# A helical minibinder against a Paraburkholderia AraC family regulator

The starting design was an 85-residue helical minibinder, laid against a largely helical surface of an AraC family transcriptional regulator from Paraburkholderia phenoliruptrix. All structures and binding effects described here were computed, and none was measured.

Target sequence: MTLHQAFWHGGAPFGCALAQQIFAVPEYHWTLSEVAQAVGTDTGTLQMRLFREAYSFASSLKRCRMLRLFLSALSEDIPPPDLSPSVRNPHRLDSMFKAAFQTRLTIIEQCRLPTLTERSMKRTGNEFQMRNAPDVVSIKSR

Starting binder sequence: SLREKLEKLFEKYNKKYKDNEYLLEYLEIAKEKFEKYIDDEEVTEKEFKRFERSLAILLKILKKVFIKNGNDPYFPIFLNALKKN

Predicted complex (target, then binder):
Amino acid sequence: MTLHQAFWHGGAPFGCALAQQIFAVPEYHWTLSEVAQAVGTDTGTLQMRLFREAYSFASSLKRCRMLRLFLSALSEDIPPPDLSPSVRNPHRLDSMFKAAFQTRLTIIEQCRLPTLTERSMKRTGNEFQMRNAPDVVSIKSR
Amino acid sequence: SLREKLEKLFEKYNKKYKDNEYLLEYLEIAKEKFEKYIDDEEVTEKEFKRFERSLAILLKILKKVFIKNGNDPYFPIFLNALKKN
């Protein structure tokens, strides 16, 4: 289901569909204007729709990126997204994570379900896949 | 056996965290991964104790995170992804 279909014809809140897309492709340069254009509306209408559903674009972007980092830190099988283009300073990503979760990425990575050997990590390093995510293909092709 | 120690360890934590539904879901995922790892690898008793200590620390961190974020509309997306790996 595309974001356009979710906005006009979806049975679930649009904010949920948008958050699922951001979570699936957190490294994409998401902007409010691009999403508004993709669904065929203006940014004001889009922001109000998200607000009524208890979402916001800024919160969706920030939280989904932080939650995606958290997911990758908990599971060796899920490659971390490259969010370095979205920040100017590597320490900023750590501070954003600490602000979101009151812990540090490195601590979670040290304590997660263990990697007994590097060989096991290589054998279990599978592509991450969001089975319930909205249609991501059109965004990834950009 | 390590399998028996694993069962007792997770039984303890399921009881300890019985009131935290999200943490119980994580415990189920963690147990399945430990079971697979023990079955597929030669895990020493020293390695098992290291995992035990790391799990204790991680669960305390996750408890605080899940309590603070339990009403977050984005958190169900994260939990669903965690269950599916």
């Amino acid at each position: 289901m595309t974001l356009h279909q979710a906005f006009w014809h979806g049975g679930a809140p649009f904010g949920c569909a948008l958050a699922q897309q951001i979570f699936a492709v957190p490294e994409y340069h998401w902007t409010l204007s691009e999403v508004a254009q993709a669904v065929g509306t203006d940014t004001g209408t889009l922001q109000m729709r998200l607000f009524r559903e208890a979402y916001s674009f800024a919160s969706s972007l920030k939280r989904c990126r932080m939650l995606r980092l958290f997911l990758s830190a908990l599971s060796e099988d899920i490659p971390p997204p490259d969010l370095s283009p979205s920040v100017r300073n590597p320490h900023r990503l750590d501070s954003m994570f600490k602000a979101a979760f009151q812990t540090r990425l490195t601590i979670i990575e040290q304590c997660r379900l263990p990697t007994l050997t590097e060989r096991s990590m290589k054998r279990t390093g599978n592509e991450f896949q969001m089975r319930n995510a909205p249609d991501v293909v059109s965004i990834k092709s950009r | 056996s390590l399998r028996e120690k694993l069962e007792k360890l997770f039984e303890k934590y399921n009881k300890k965290y019985k009131d935290n539904e999200y943490l119980l879901e994580y415990l189920e995922i963690a147990k399945e991964k430990f079971e697979k790892y023990i079955d597929d690898e030669e895990v020493t008793e020293k390695e098992f104790k290291r995992f035990e200590r790391s799990l204790a620390i991680l669960l305390k961190i996750l408890k605080k995170v899940f309590i603070k974020n339990g009403n977050d509309p984005y958190f169900p997306i994260f939990l669903n992804a965690l269950k599916k790996n």

Binder helix 3 ran across target Cys111, Leu74, Phe70 and Phe101. Helix 4 set Tyr74 beside target Ser60 and Arg63, and Phe78 against target Leu67, Phe70, Leu71 and Leu74. The loop between these helices made polar contacts with target Arg63 and Gln102, while helix 2 reached target Leu113 and Pro114.

Each candidate was made from the working design, initially this one, and compared with it. Mutated positions always belong to the binder.

## Phe51→Met + Leu82→Phe

Phe51 in helix 3 rested on target Pro114, and Leu82 in helix 4 on target Leu71 and Leu74. The predicted effect was neutral for binding. Met51 found no steady partner and Phe82 kept only Leu74, while binder Ile61 picked up target Ile108. Both original side chains seemed replaceable, but the working design stayed as it was.

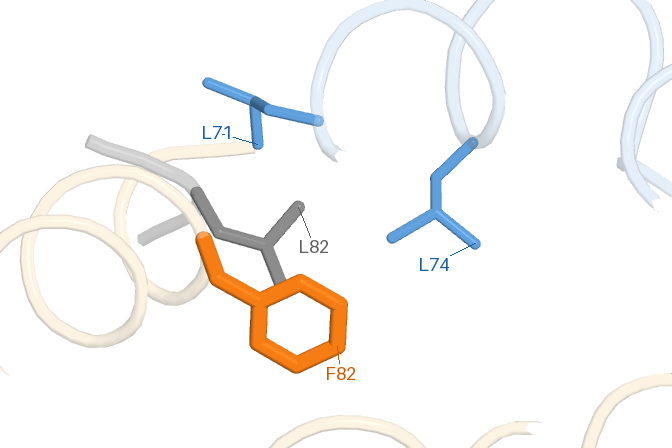
Leu82→Phe beside target Leu71 and Leu74, with the old side chain gray, the new one orange and target residues blue. Dashes in these pictures mark polar contacts in a single prediction; the text goes by what most predictions agree on, which may be fewer bonds.

## Glu47→Val + Phe78→Tyr

Glu47 in helix 3 had no stable target contact, whereas Phe78 sat against four hydrophobic residues. With these mutations, the binder was predicted to hold the target far more loosely than the working design did. Val47 also made no contact, and Tyr78 lost target Leu74, as did binder Leu82. A hydroxyl may be costly in such a nonpolar patch, although Val47 could have contributed.

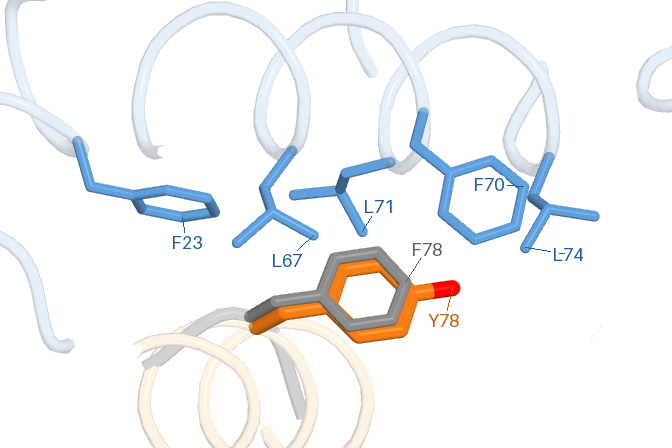
Phe78→Tyr among target Phe23, Leu67, Phe70, Leu71 and Leu74.

## Lys68→Gln + Phe78→Tyr

Loop residue Lys68 packed against and hydrogen-bonded to target Gln102, and Phe78 occupied its hydrophobic patch. This candidate gave a predicted loss of affinity. Gln68 only grazed target Phe101 and Gln102. Tyr78 kept all four partners this time, so a poorly accommodated hydroxyl, the missing hydrogen bond or both may have been responsible.

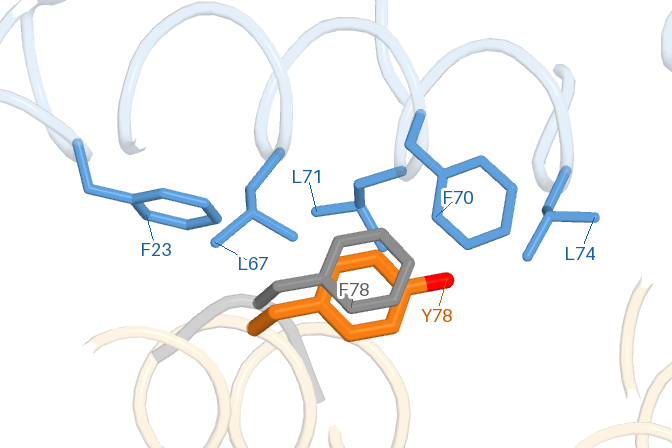
Phe78→Tyr with target Leu67, Phe70, Leu71 and Leu74 around it.

## Ser54→Thr + Lys84→Glu

Ser54 in helix 3 lay against target Cys111, and Lys84 in helix 4 brushed target Arg131 and Asn132. Our calculations indicated that the pair was neutral toward complex formation. Thr54 retained Cys111, and Glu84 settled against Arg131 without a salt bridge. The charge reversal looked complementary, but may have been too peripheral to matter.

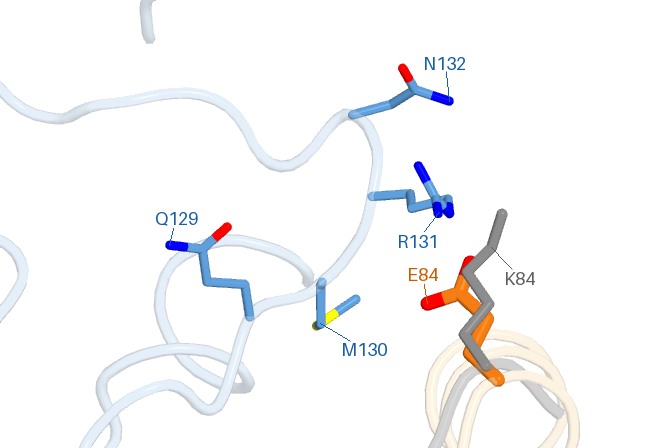
Lys84→Glu near target Arg131 and Asn132.

## Tyr74→Phe + Asn80→Asp

Tyr74 contacted target Ala19, Tyr55, Ser59, Ser60, Arg63 and Cys64, with hydrogen bonds to Ser60 and the backbones of Ser56 and Ser60. Asn80, also in helix 4, just reached target Asn132. The computed consequence was preserved binding. Phe74 gave up the hydrogen bonds but kept most of the packing, and Asp80 had no steady contact. The ring probably mattered more than its hydroxyl, though a new hydrogen bond from binder Tyr37 to target Arg119 may have compensated.

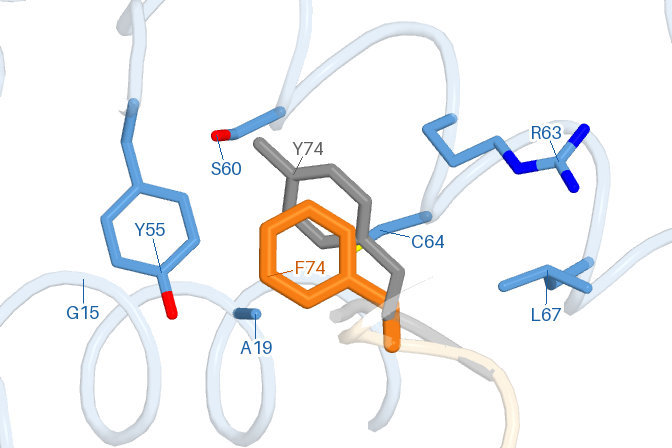
Tyr74→Phe among target Ala19, Tyr55, Ser60, Arg63 and Cys64.

## Phe78→Leu + Ala81→Glu

Phe78 lay on the leucine-rich patch, and Ala81, one turn along, touched target Phe23 and Met130. The modelled effect was unfavorable for binding. The binder shifted, leaving Leu78 with only target Phe70 and Leu71, and Glu81 against target Phe23 and Leu71. Leucine probably underfilled the site, while glutamate brought a charge into nonpolar surroundings.

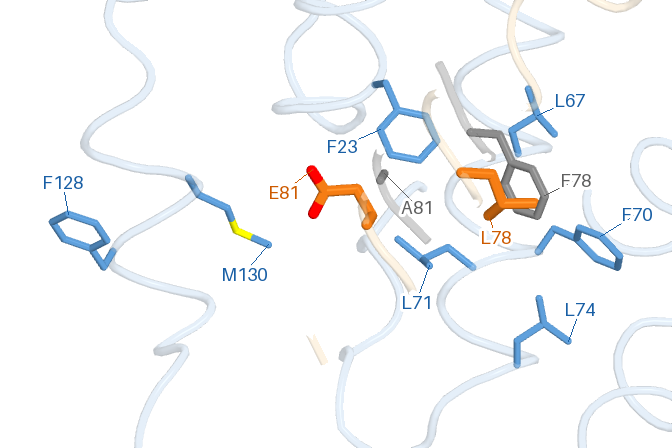
Phe78→Leu + Ala81→Glu against target Phe23, Leu67, Phe70, Leu71 and Leu74.

## Lys33→Glu + Asn69→Tyr

Lys33 in helix 2 hydrogen-bonded to target Ser75, and loop residue Asn69 to target Arg63. Afterward, the binder was expected to grip less tightly than the working design. Glu33 lost contact, and Tyr69 lay against target Arg63, Leu67 and Phe101. The binder moved, shedding contacts with target Tyr55 and reducing those around Leu113 and Pro114. The new packing apparently did not repay these changes.

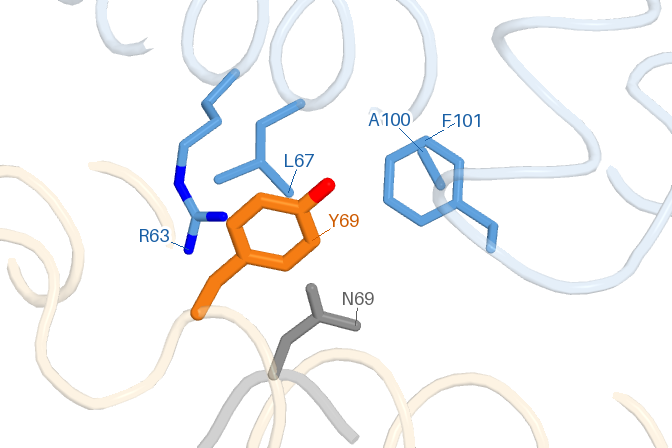
Asn69→Tyr beside target Arg63, Leu67 and Phe101.

## Leu58→Asp + Phe78→Trp

Leu58 in helix 3 bridged target Leu74 and Cys111, adjoining the patch under Phe78. The result was a large predicted loss of affinity. Trp78 kept all four partners, but Asp58 retained only Cys111, and the binder shifted, pulling Phe34, Phe51 and Ile57 off their target contacts. Burying a carboxylate was a likely penalty, and the bulkier indole may have added to it.

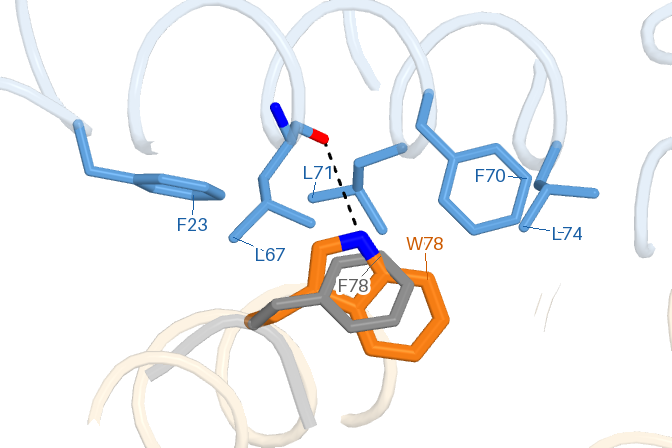
Phe78→Trp among target Phe23, Leu67, Phe70, Leu71 and Leu74.

## Ala30→Gly + Phe34→Ile

In helix 2, Ala30 skimmed target Leu113 and Phe34 leaned on it. The calculations suggested no real change in complex formation. Gly30 remained marginal, Ile34 moved to target Pro114, and binder Tyr26 took over Leu113. This edge of the interface seemed able to exchange one hydrophobic contact for another.

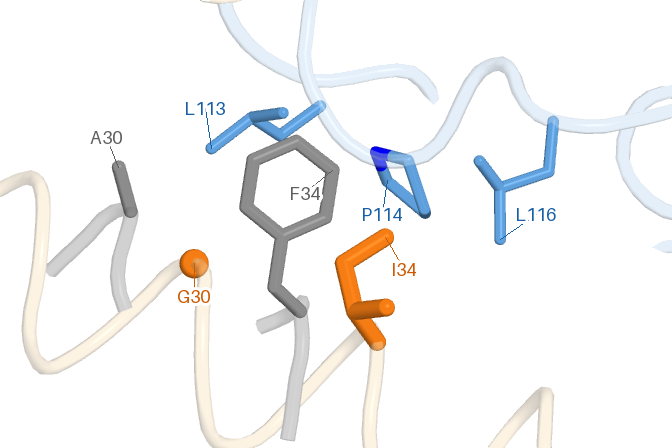
Ala30→Gly + Phe34→Ile near target Leu113, Pro114 and Leu116.

## Leu62→Val + Leu82→Met

Leu62 in helix 3 contacted target Phe70 and Leu74, and Leu82 contacted target Leu71 and Leu74. The predicted consequence was essentially unchanged binding. Both replacements made only glancing contact, but binder Leu58, Ile61 and Asn69 gained target Arg112, Ile108 and Phe101, respectively, which may have offset the looser packing.

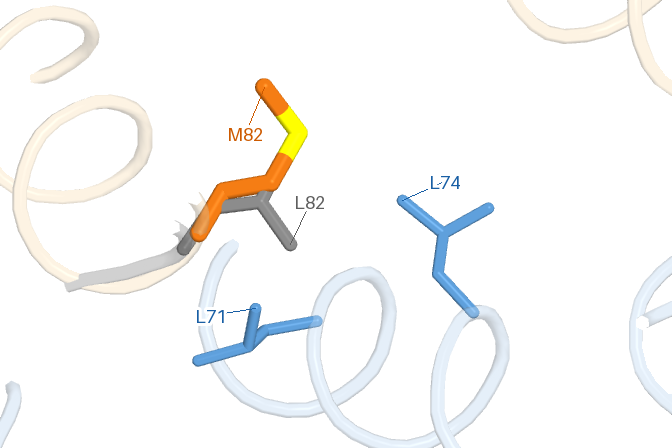
Leu82→Met beside target Leu71 and Leu74.

## Asn69→Ser + Ile77→Tyr

Asn69 made its hydrogen bond to target Arg63, and Ile77 in helix 4 covered target Ala19, Gln20 and Phe23. The computed effect on binding was neutral. Ser69 lost contact, while Tyr77 kept Gln20 and Phe23 as the binder repositioned. The Asn69 hydrogen bond therefore looked dispensable, and position 77 seemed to have room for a ring.

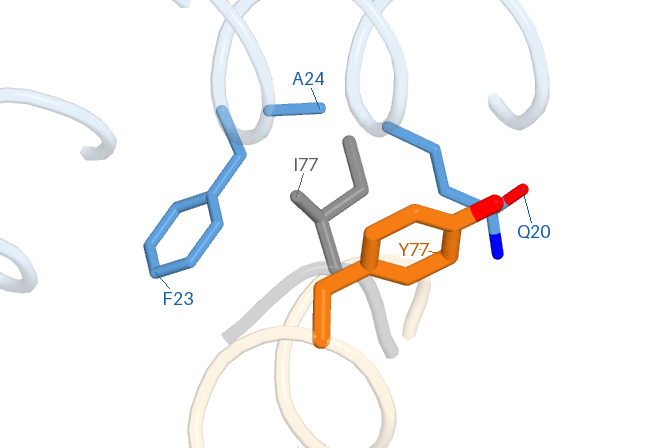
Ile77→Tyr near target Gln20, Phe23 and Ala24, with the old binder laid onto the new pose.

## Leu58→Val + Ala81→Tyr

Leu58 spanned target Leu74 and Cys111, and Ala81 faced target Phe23 and Met130. The mutated binder was predicted to hold on more loosely than the working design. Val58 kept both partners and Tyr81 reached target Phe23, Leu71 and Ile78, but binder Val65 lost target Phe70 and binder Leu82 lost target Leu74. Valine may have filled its site less well, or tyrosine may have crowded helix 4.

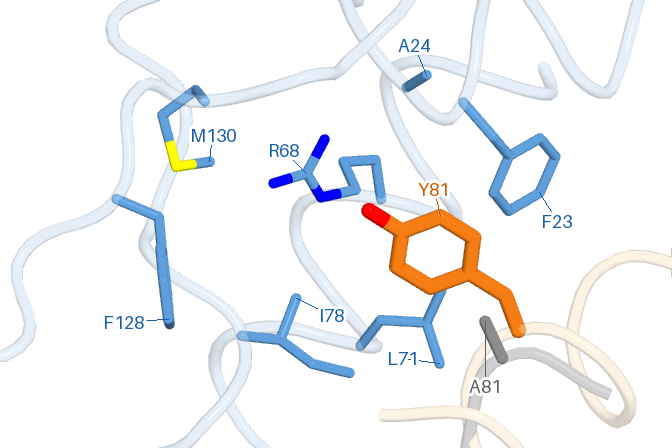
Ala81→Tyr among target Phe23, Leu71, Ile78 and Met130.

## Leu58→Phe + Asn69→Glu

Here the starting contacts were Leu58 with target Leu74 and Cys111, and Asn69 with target Arg63. Predicted affinity fell. Phe58 added target Phe70 and Ile108, yet binder Val65 came off Phe70, and Glu69 lay against Arg63 without a salt bridge. The larger ring may have propped helix 3 away from the surface.

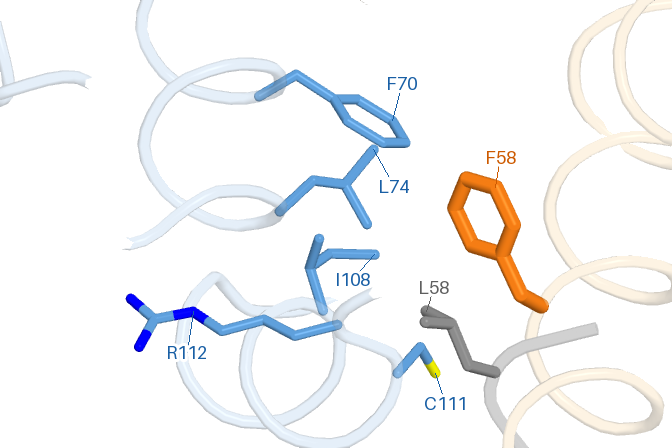
Leu58→Phe among target Phe70, Leu74, Ile108 and Cys111.

## Phe51→Leu + Leu58→Phe

Phe51 sat on target Pro114, two turns from Leu58 and its partners, target Leu74 and Cys111. Our calculations indicated that this pair disfavored complex formation. Leu51 hardly reached Pro114. Phe58 again added target Ile108, but binder Phe34, Ser54 and Val65 each lost a contact. Since an earlier change at 51 had been tolerated, excess bulk at 58 was the likelier cause.

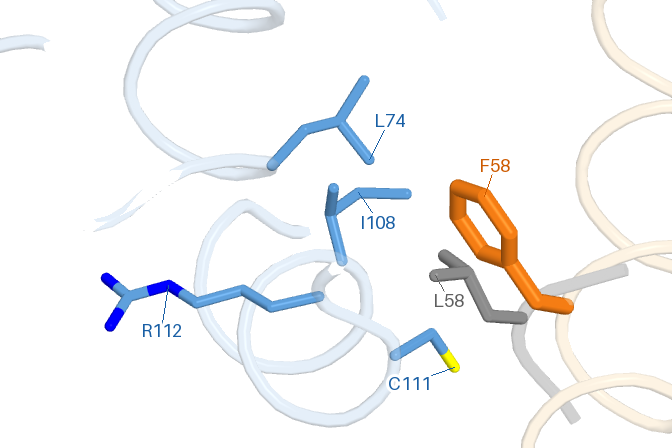
Leu58→Phe beside target Leu74, Ile108, Cys111 and Arg112.

## Ile57→Phe + Ile61→Thr

On successive turns of helix 3, Ile57 touched target Cys111 and Ile61 touched target Thr103. The modelled consequence was strengthened binding, and this candidate became the working design. The binder reseated, with Phe57 on target Ile107 and Cys111, Thr61 on target Phe70, and binder Leu58 gaining target Ile108. The Asn69 hydrogen bond and some packing by Phe51 and Val65 were lost. A larger side chain beside a smaller one may have matched the surface better, though neither mutation was tested alone.

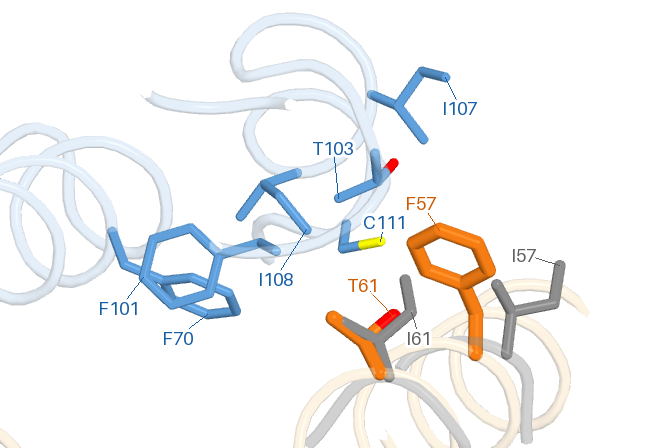
Ile57→Phe + Ile61→Thr against target Phe70, Thr103, Ile107 and Cys111, with the old binder laid onto the new pose.

## Val65→Ala + Asn71→Gln

In the new working design, Val65 at the end of helix 3 rested on target Phe101, and loop residue Asn71 had no stable contact. The predicted effect was favorable for binding, and both mutations were carried forward. Ala65 kept Phe101 and gained a backbone hydrogen bond to target Arg63, while Gln71 still had no steady partner. The smaller side chain plausibly let the backbone approach, although an indirect contribution from Gln71 could not be excluded.

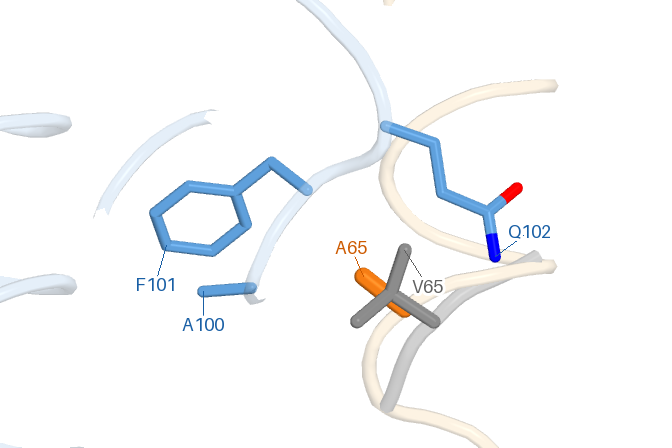
Val65→Ala beside target Ala100, Phe101 and Gln102.

## Glu47→Asn + Phe57→Leu

Glu47 still lacked a target partner, whereas Phe57 now covered target Thr103, Ile107 and Cys111. With these changes, the binder was predicted to hold far less tightly than the working design, which was retained. Asn47 made no contact, Leu57 kept only Cys111, and binder Phe34 and Tyr37 lost target Leu113. Losing the ring's reach was the obvious explanation. However, both candidates that altered Glu47 fared very poorly, so it may have a role that the contacts did not reveal.

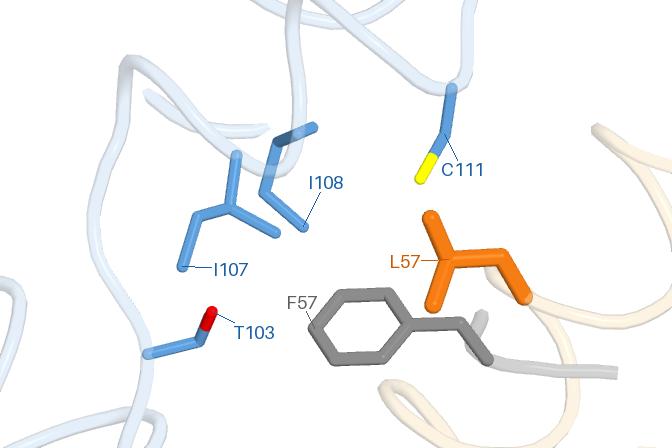
Phe57→Leu near target Thr103, Ile107, Ile108 and Cys111.

## The final design

The best design overall carried Ile57→Phe + Ile61→Thr + Val65→Ala + Asn71→Gln. It was predicted to bind better than the starting design, with a confidently modelled interface.

Final binder sequence: SLREKLEKLFEKYNKKYKDNEYLLEYLEIAKEKFEKYIDDEEVTEKEFKRFERSLAFLLKTLKKAFIKNGQDPYFPIFLNALKKN

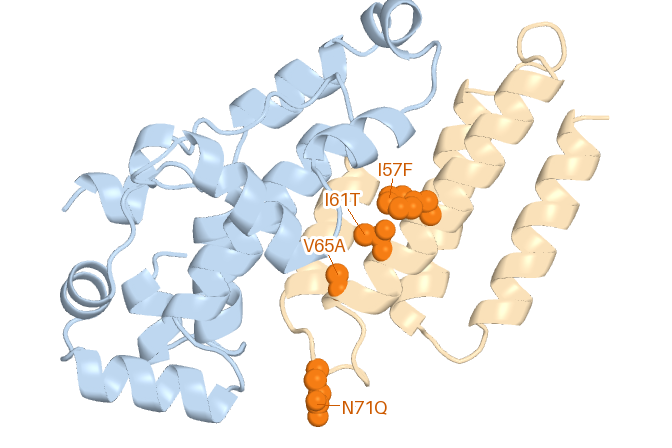
The whole final complex, with the target pale blue, the binder pale orange and side chains that differ from the start shown as orange spheres.

## What this target wants from a binder

The predictions favor closely fitted hydrophobic packing from binder helices 3 and 4, although paired mutations leave each individual assignment an inference. Position 78 suits phenylalanine against target Leu67, Phe70 and Leu71, and position 58 suits leucine among target Phe70, Leu74, Ile108 and Cys111. Every candidate that changed either lost predicted affinity, even when it gained contacts.

Along helix 3, the favored arrangement is an aromatic ring at 57 over target Thr103, Ile107 and Cys111, followed by small residues: threonine at 61 on target Phe70, and alanine at 65 by target Phe101 and Arg63. On helix 4, an aromatic ring at 74 covers the site around target Tyr55 and Ser60, with its hydroxyl apparently optional. Position 77 accepts isoleucine or tyrosine, and 81 is best left as alanine against target Phe23.

Binder positions 34, 51, 54, 62, 82 and 84 tolerated the substitutions tried, without predicted gain. The models argue against charge at 58 or 81, a hydroxyl at 78, extra bulk at any of those three, and trimming the side chains at 57, 58 or 78. They also give reason to leave Glu47 alone.